The binder covers a surface where a helical stretch of the target exposes leucine side chains, bordered by strands and by loops carrying charged residues. The target is a PAS domain-containing protein from Kordiimonadales, possibly just one domain of it, and the binder is a 72-residue minibinder that meets it with two helices.

Target sequence: MPKNLTFRPLDTSSLSVPRRRLWDLWHKHDGAPDLLDILAADKAFAAKCMIFSFEEGNLSASFVGANIKEREATASGLPKDFIEVYVESHRDFIRQMFARMAATPCGSVGFVERRVVSGQTPVRSRYLCLPIVEADKPVTRFVSVDNGVTYAKAADIPAEKALPTGFTRLTDVSLVRVP

Starting design: GMTKEEVLKRIKELKKEIKEIEKEMAKVEKELIKPFDNGDKKGFPKVAKKYKKVKKRLKKKWKQLRELRRML

A model of the two together, with the target as the first chain:
Amino acid sequence: MPKNLTFRPLDTSSLSVPRRRLWDLWHKHDGAPDLLDILAADKAFAAKCMIFSFEEGNLSASFVGANIKEREATASGLPKDFIEVYVESHRDFIRQMFARMAATPCGSVGFVERRVVSGQTPVRSRYLCLPIVEADKPVTRFVSVDNGVTYAKAADIPAEKALPTGFTRLTDVSLVRVP
Amino acid sequence: GMTKEEVLKRIKELKKEIKEIEKEMAKVEKELIKPFDNGDKKGFPKVAKKYKKVKKRLKKKWKQLRELRRML
């Protein structure tokens, strides 16, 4: 069962370059950056970004950066509902997290973990996700960035908590207040 | 001024207009990706200009919707 989501102060001085760039871009556009703002920034940054909608418990992407496409694509391509990339037991947590982020509104930070190759340690990346906030509109869209740095993690996860090959989970998630 | 019935009717029409512009916006967003990926220095600015025009129309419609809702 996922634990309660808690707010933690975001130490902007300790953010990785990609996450700091998203944070700065978000503020530059008063909480409402759009696809053009992401694409115009630079190609390497856009490759680490994603824009998606959370509606009716589903995640649909309007933009998936090239690095994320390489990581998340299957033989059948990218999923229509990105909830499907998460291991089944984690999906309710993901829905609850996005519901909280939309309602507050707020962002989140944590780690994206994905097992790419059976029998090997999952790859691990830090992320920042921020709500796209426009006046008098409900929050349904989000912009995220993975920092692009993959940390090897020891394959010491117990079998009952093992992350199946091809699946993703979020760990160490904290909510981030936005102005 | 408008009656409550006239305001409600216009809100319904405006929501439909907004949905159509949102469909156009999604189409133009997809149109941005290929010239961006290809580094098309002529094509990308053209689609970007189209994107900005559609976004401006959408913002205007949302402003109108906000004004009408305040009348209720």

Nothing here is measured in an assay: all structures and effects on binding come from a model. Each round edits the working design, the best so far, and is compared with it.

Round 1 changes binder Asp37 to Glu. The aspartate, on the first helix, makes a backbone hydrogen bond with target Lys43. Predicted binding stays about level, so Asp37 remains. The longer glutamate forms a salt bridge with target Lys69 instead, apparently trading one polar contact for another of similar worth.

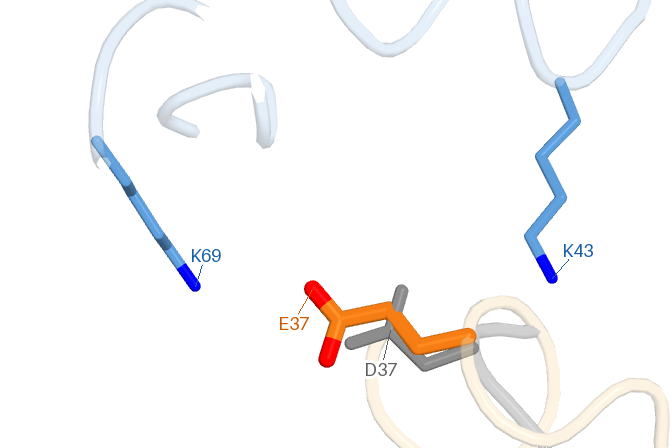
Asp37 to Glu beside target Lys43 and Lys69, with the old side chain gray, the new one orange and target residues blue. Here and below, any dashes link polar atoms that lie close in one sampled model; a bond that most other predictions lack is treated as absent in the text.

Round 2 pairs Glu29 to Phe with Arg66 to His. Glu29, on the first helix, rests against target Leu35 and forms a salt bridge with target Arg141; Arg66, on the second, touches and bridges to target Asp136. The pair is predicted to diminish binding greatly and is dropped. The model cannot place this variant reliably. Losing both charge pairs is a plausible cause, though their shares cannot be separated.

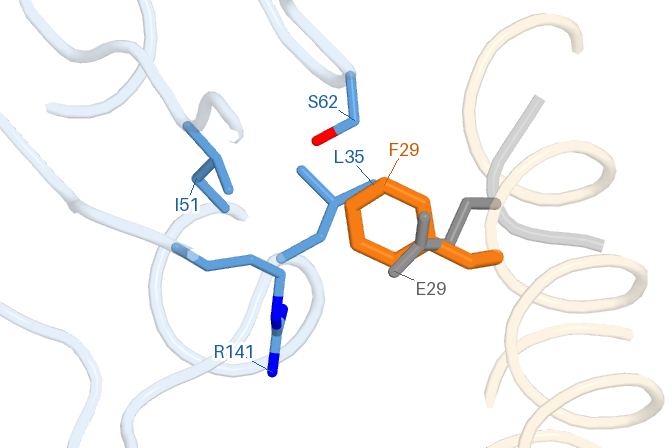
Glu29 to Phe, with target Leu35, Ser62 and Arg141.

Round 3 takes Leu32 to Arg, at a first-helix position lying against target Leu35 and Leu39. A far weaker binder is expected, and the edit is discarded. No dependable bound structure emerges, probably because a long, charged side chain is costly to bury among leucines.

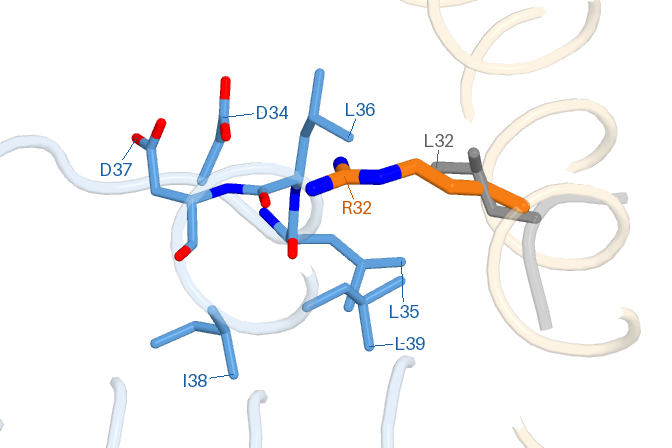
Leu32 to Arg, overlaid on the earlier pose, with target Leu35, Leu36 and Leu39.

Round 4 combines Glu29 to Met, Phe36 to Met and Tyr51 to Phe. Glu29 holds target Leu35 and Arg141, Phe36 on the first helix covers target Leu39, Lys43 and Ala46, and Tyr51 on the second meets target Asp34 and Leu36. The set is predicted to diminish binding and is not kept. Met29 touches target Leu35 and Ser62 without a salt bridge, Met36 has no lasting contact, and Phe51 keeps the tyrosine's neighbours. The losses at 29 and 36 look like the more probable causes.

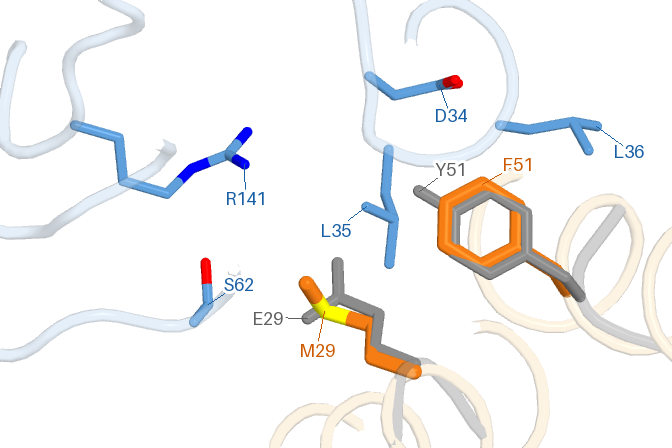
Tyr51 to Phe and Glu29 to Met, with target Asp34, Leu35, Leu36, Ser62 and Arg141.

Round 5 changes Leu32 to Ile, again where the binder meets target Leu35 and Leu39. This is predicted to boost binding, and Ile32 enters the working design. Isoleucine keeps only the Leu39 contact, while binder Tyr51 now touches target Leu35 and hydrogen bonds to its backbone; binder Phe44 loses target Leu36. The differently branched side chain may let its neighbours settle more closely while keeping the patch nonpolar.

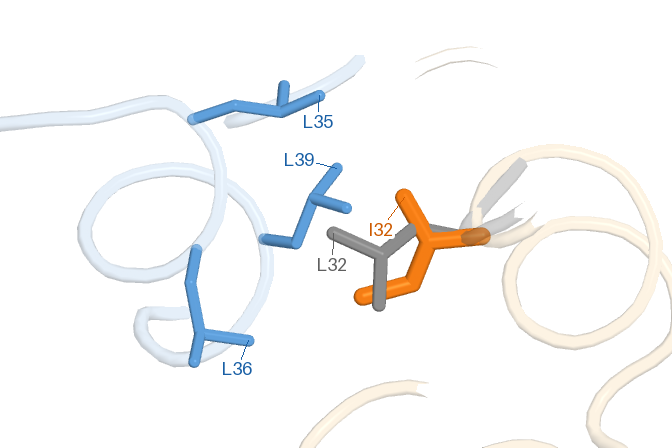
Leu32 to Ile among target Leu35, Leu36 and Leu39.

Round 6 makes two edits on the second helix, Phe44 to Val and Tyr51 to Val. Phe44 touches target Leu39, and Tyr51 spans target Asp34, Leu35 and Leu36, with its hydrogen bond to the Leu35 backbone. The variant is expected to be a much weaker binder and is set aside. Its placement is uncertain; valines probably cannot fill the space the rings leave over the leucines.

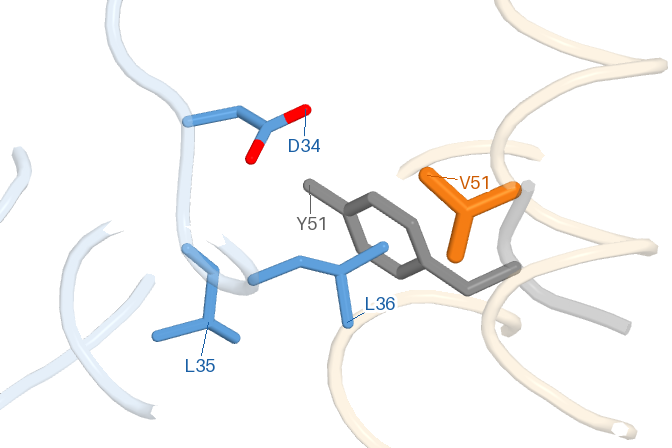
Tyr51 to Val, with target Asp34, Leu35 and Leu36.

Round 7 tries Glu29 to Asp and Ala48 to Pro. Glu29 contacts target Leu35 and Arg141, and Ala48, on the second helix, sits against target Leu36. Together they are predicted to diminish binding sharply, so neither stays. The model finds no trustworthy arrangement. Aspartate may be too short to reach the arginine, and proline tends to disrupt helices; either could be responsible.

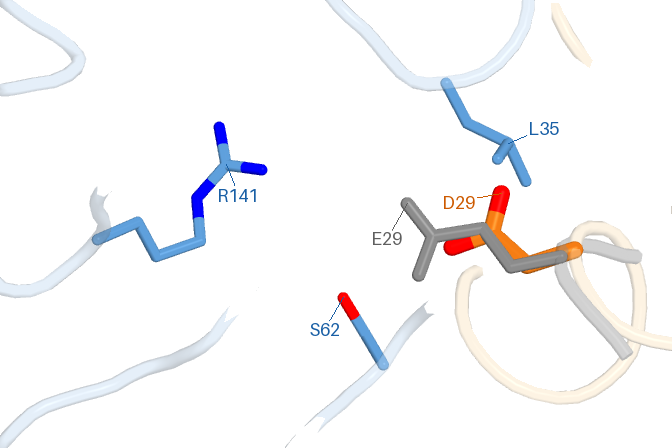
Glu29 to Asp, with target Leu35, Ser62 and Arg141.

Round 8 joins Gly39 to Ala with Tyr51 to Phe. Gly39, in the binder's connecting loop, grazes target Lys43, while Tyr51 covers target Asp34, Leu35 and Leu36 and makes its hydrogen bond. A stronger binder is expected, and both edits carry forward. Ala39 has no consistent target contact, and Phe51 keeps the same neighbours without the hydrogen bond. The ring therefore seems to matter more than the hydroxyl, but the contacts do not explain the gain or show which edit supplies it.

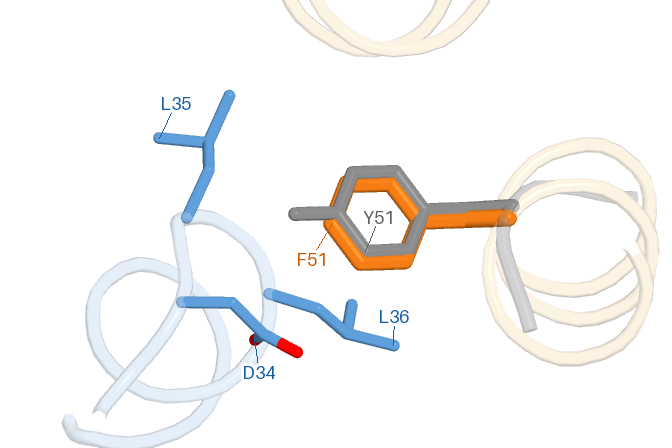
Tyr51 to Phe, with target Asp34, Leu35 and Leu36.

Round 9 brings Phe36 to Tyr, Lys63 to Arg and Arg66 to Gly. Phe36 lies on target Leu39, Lys43 and Ala46; on the second helix, Lys63 has no regular partner and Arg66 bridges to target Asp136. The combination is predicted to boost binding and becomes the working design. Tyr36 retains Leu39 and Lys43, while Arg63 and Gly66 only brush Asp136. Binder Arg70 takes over that salt bridge, Trp62 gains target Pro138, Ile32 gains target Leu36, and Phe44 lets go of target Leu39. This rearrangement may account for the gain, though no single edit can be credited.

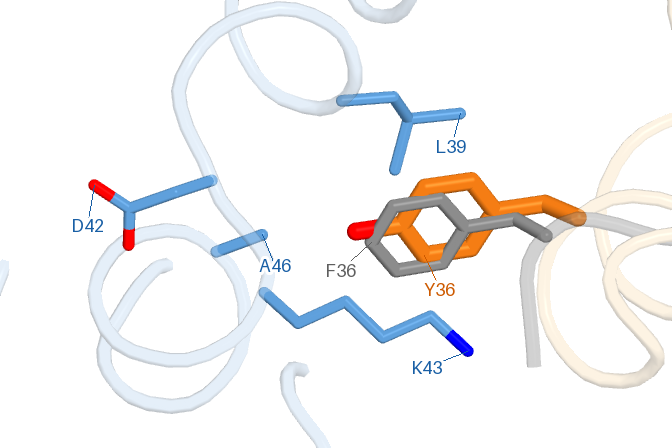
Phe36 to Tyr, with target Leu39, Asp42, Lys43 and Ala46.

Round 10 takes Trp62 to Gly, on the second helix where the indole leans on target Lys137 and Pro138. The result is expected to be a weaker binder, so Trp62 stays. Glycine makes no stable contact, and the links from binder Arg70 to target Asp136 and from binder Ile32 to target Leu36 disappear. A new salt bridge between binder Glu22 and target Lys137 seems not to compensate for a large ring that probably steadies this end of the interface.

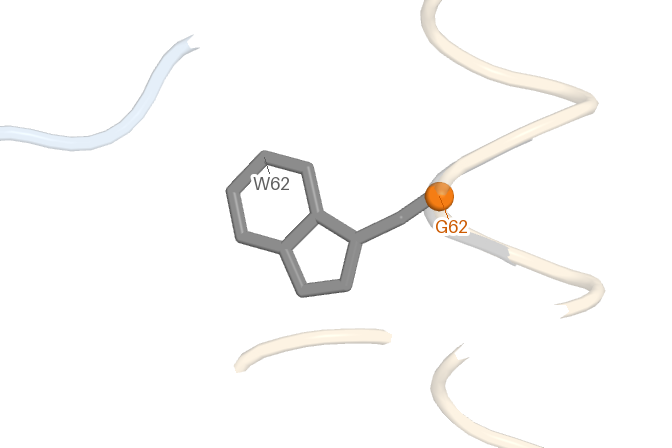
Trp62 to Gly, with the old binder overlaid on the new pose and no target residue near enough to draw.

Round 11 changes Glu22 to Ala, at a first-helix position only just within reach of target Lys137. The edit is predicted to leave binding essentially unchanged and is not adopted. Alanine has no persistent contact, suggesting that the glutamate adds little in the working design.

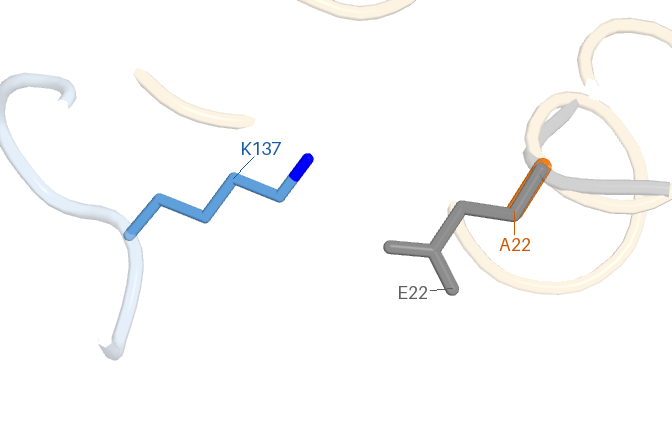
Glu22 to Ala near target Lys137.

Round 12 couples Ile33 to Leu with Arg63 to Met. Ile33, on the first helix, rests on target Phe63, and binder Arg63 skims target Asp136. About the same binding is expected, and the working design stands. Both new side chains repeat the old contacts, and binder Ile32 picks up target Leu35. Position 33 seems to accept either aliphatic shape, and the charge at 63 appears dispensable.

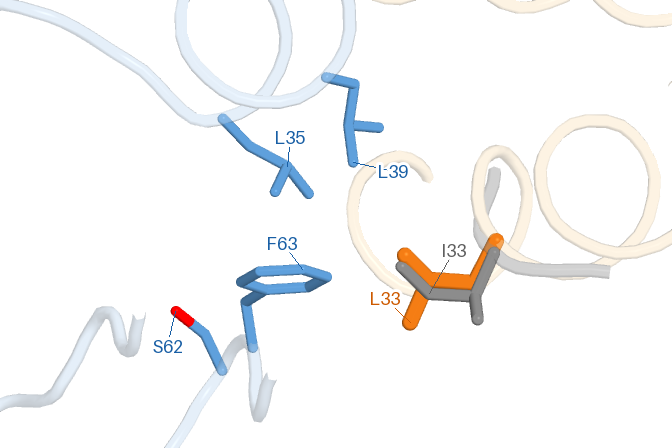
Ile33 to Leu, with target Leu35, Leu39, Ser62 and Phe63.

Round 13 combines Glu29 to Leu, Ala48 to Phe and Phe51 to Ile. Glu29 engages target Leu35 and Arg141, Ala48 meets target Leu36, and Phe51 covers target Asp34 through Leu36. These edits are predicted to diminish binding severely and are dropped. With no reliable complex to inspect, the lost salt bridge, crowding at 48 and the missing ring at 51 are all candidate causes.

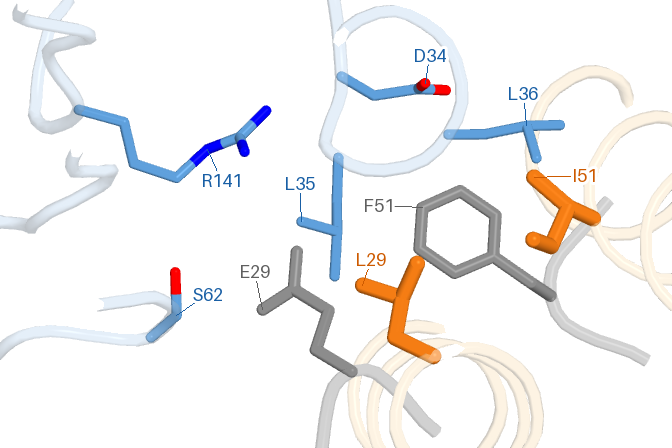
Phe51 to Ile and Glu29 to Leu, with target Asp34, Leu35, Leu36, Ser62 and Arg141.

Round 14 introduces Tyr36 to Met, Lys55 to Glu and Trp62 to Arg. Tyr36 touches target Leu39 and Lys43, Lys55 on the second helix forms a salt bridge with target Asp34, and Trp62 meets target Lys137 and Pro138. The variant is expected to be a far weaker binder and goes no further. How it would sit is unresolved. Besides removing aromatic rings, the edits would put like charges near target Asp34 and Lys137, which may repel.

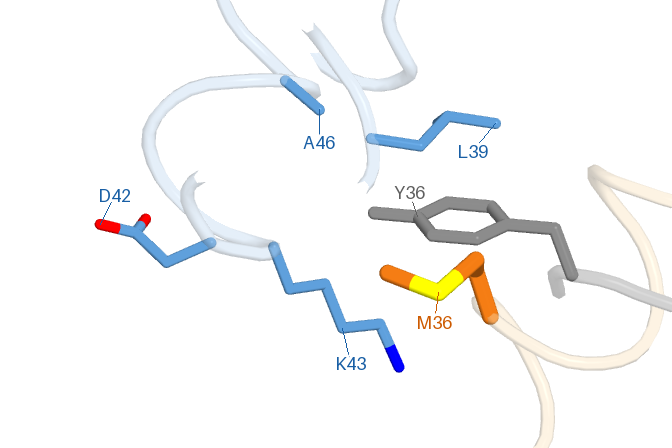
Tyr36 to Met, with target Leu39, Asp42, Lys43 and Ala46.

Round 15 changes Gly66 to Leu, where the glycine makes only glancing contact with target Asp136. The edit is predicted to diminish binding, and Gly66 is retained. Leucine presses against the aspartate, perhaps shielding its charge from water while offering no polar partner.

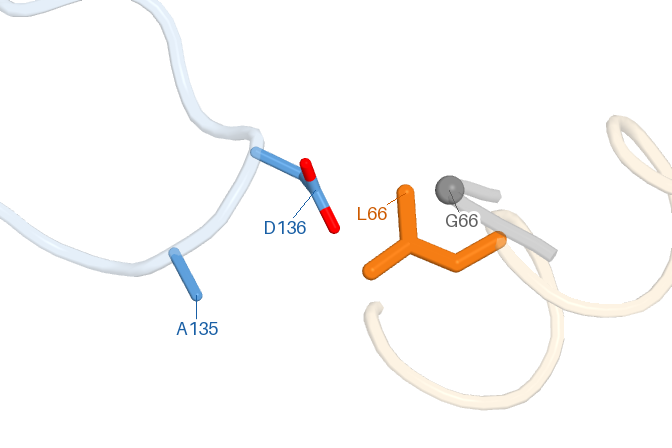
Gly66 to Leu beside target Ala135 and Asp136.

Round 16 pairs Asp37 to Lys with Ala48 to Gly. Asp37 has its backbone hydrogen bond with target Lys43, and Ala48 touches target Leu36. A weaker binder is expected, so both are left out. Lys37 comes close to the like charge of target Lys69, and Gly48 scarcely reaches Leu36. Repulsion, lost packing or a less stable helix could outweigh the contacts regained by binder Ile32 with target Leu35 and binder Phe44 with target Leu39.

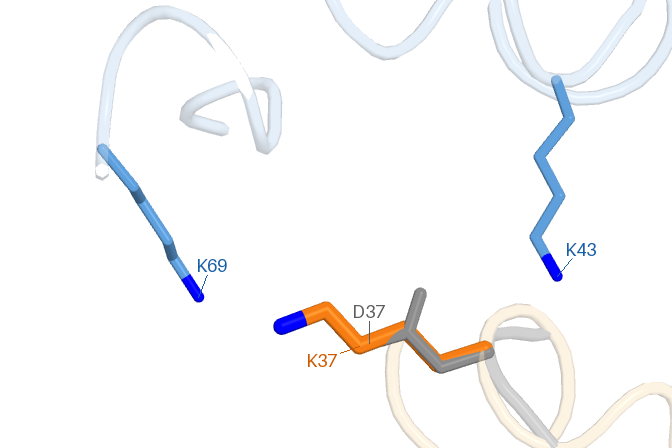
Asp37 to Lys, with target Lys43 and Lys69.

The best design overall comes from round 9 and carries Leu32 to Ile, Phe36 to Tyr, Gly39 to Ala, Tyr51 to Phe, Lys63 to Arg and Arg66 to Gly. It is expected to be a much stronger binder than the starting design, and its interface is modelled with confidence.

Final design: GMTKEEVLKRIKELKKEIKEIEKEMAKVEKEIIKPYDNADKKGFPKVAKKFKKVKKRLKKKWRQLGELRRML

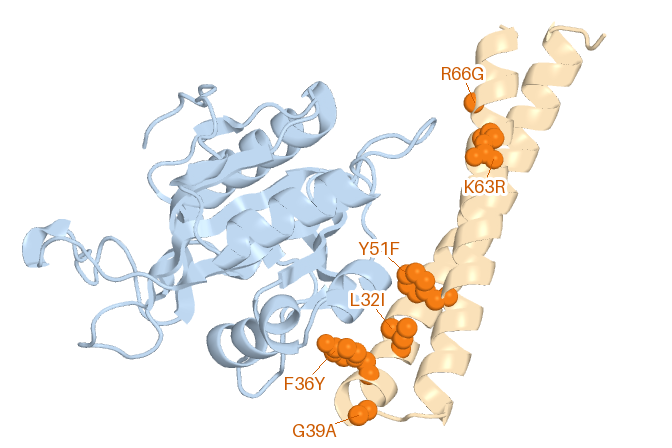
The whole final complex, with the target pale blue, the binder pale orange and side chains that differ from the start as orange spheres.

For this target, the predictions favor nonpolar cover over its Leu35, Leu36 and Leu39: isoleucine at binder position 32, aromatic rings at 36 and 51, and a small alanine at 48, with binder Lys52 also lying against Leu36. Isoleucine or leucine at 33 suits target Phe63, and tryptophan at 62 suits target Lys137 and Pro138. Around the rim they favor complementary charges, with binder Glu29 facing target Arg141, Lys55 facing Asp34 and Arg70 facing Asp136, and either acidic residue at binder position 37.

Single edits argue against arginine at binder position 32, glycine at 62 and leucine at 66. Replacing Glu29 or Ala48, giving up the rings at 36 or 51, and reversing the charge at 37 or 55 also accompany weaker predicted binding, but always alongside other edits, so those cautions are less certain.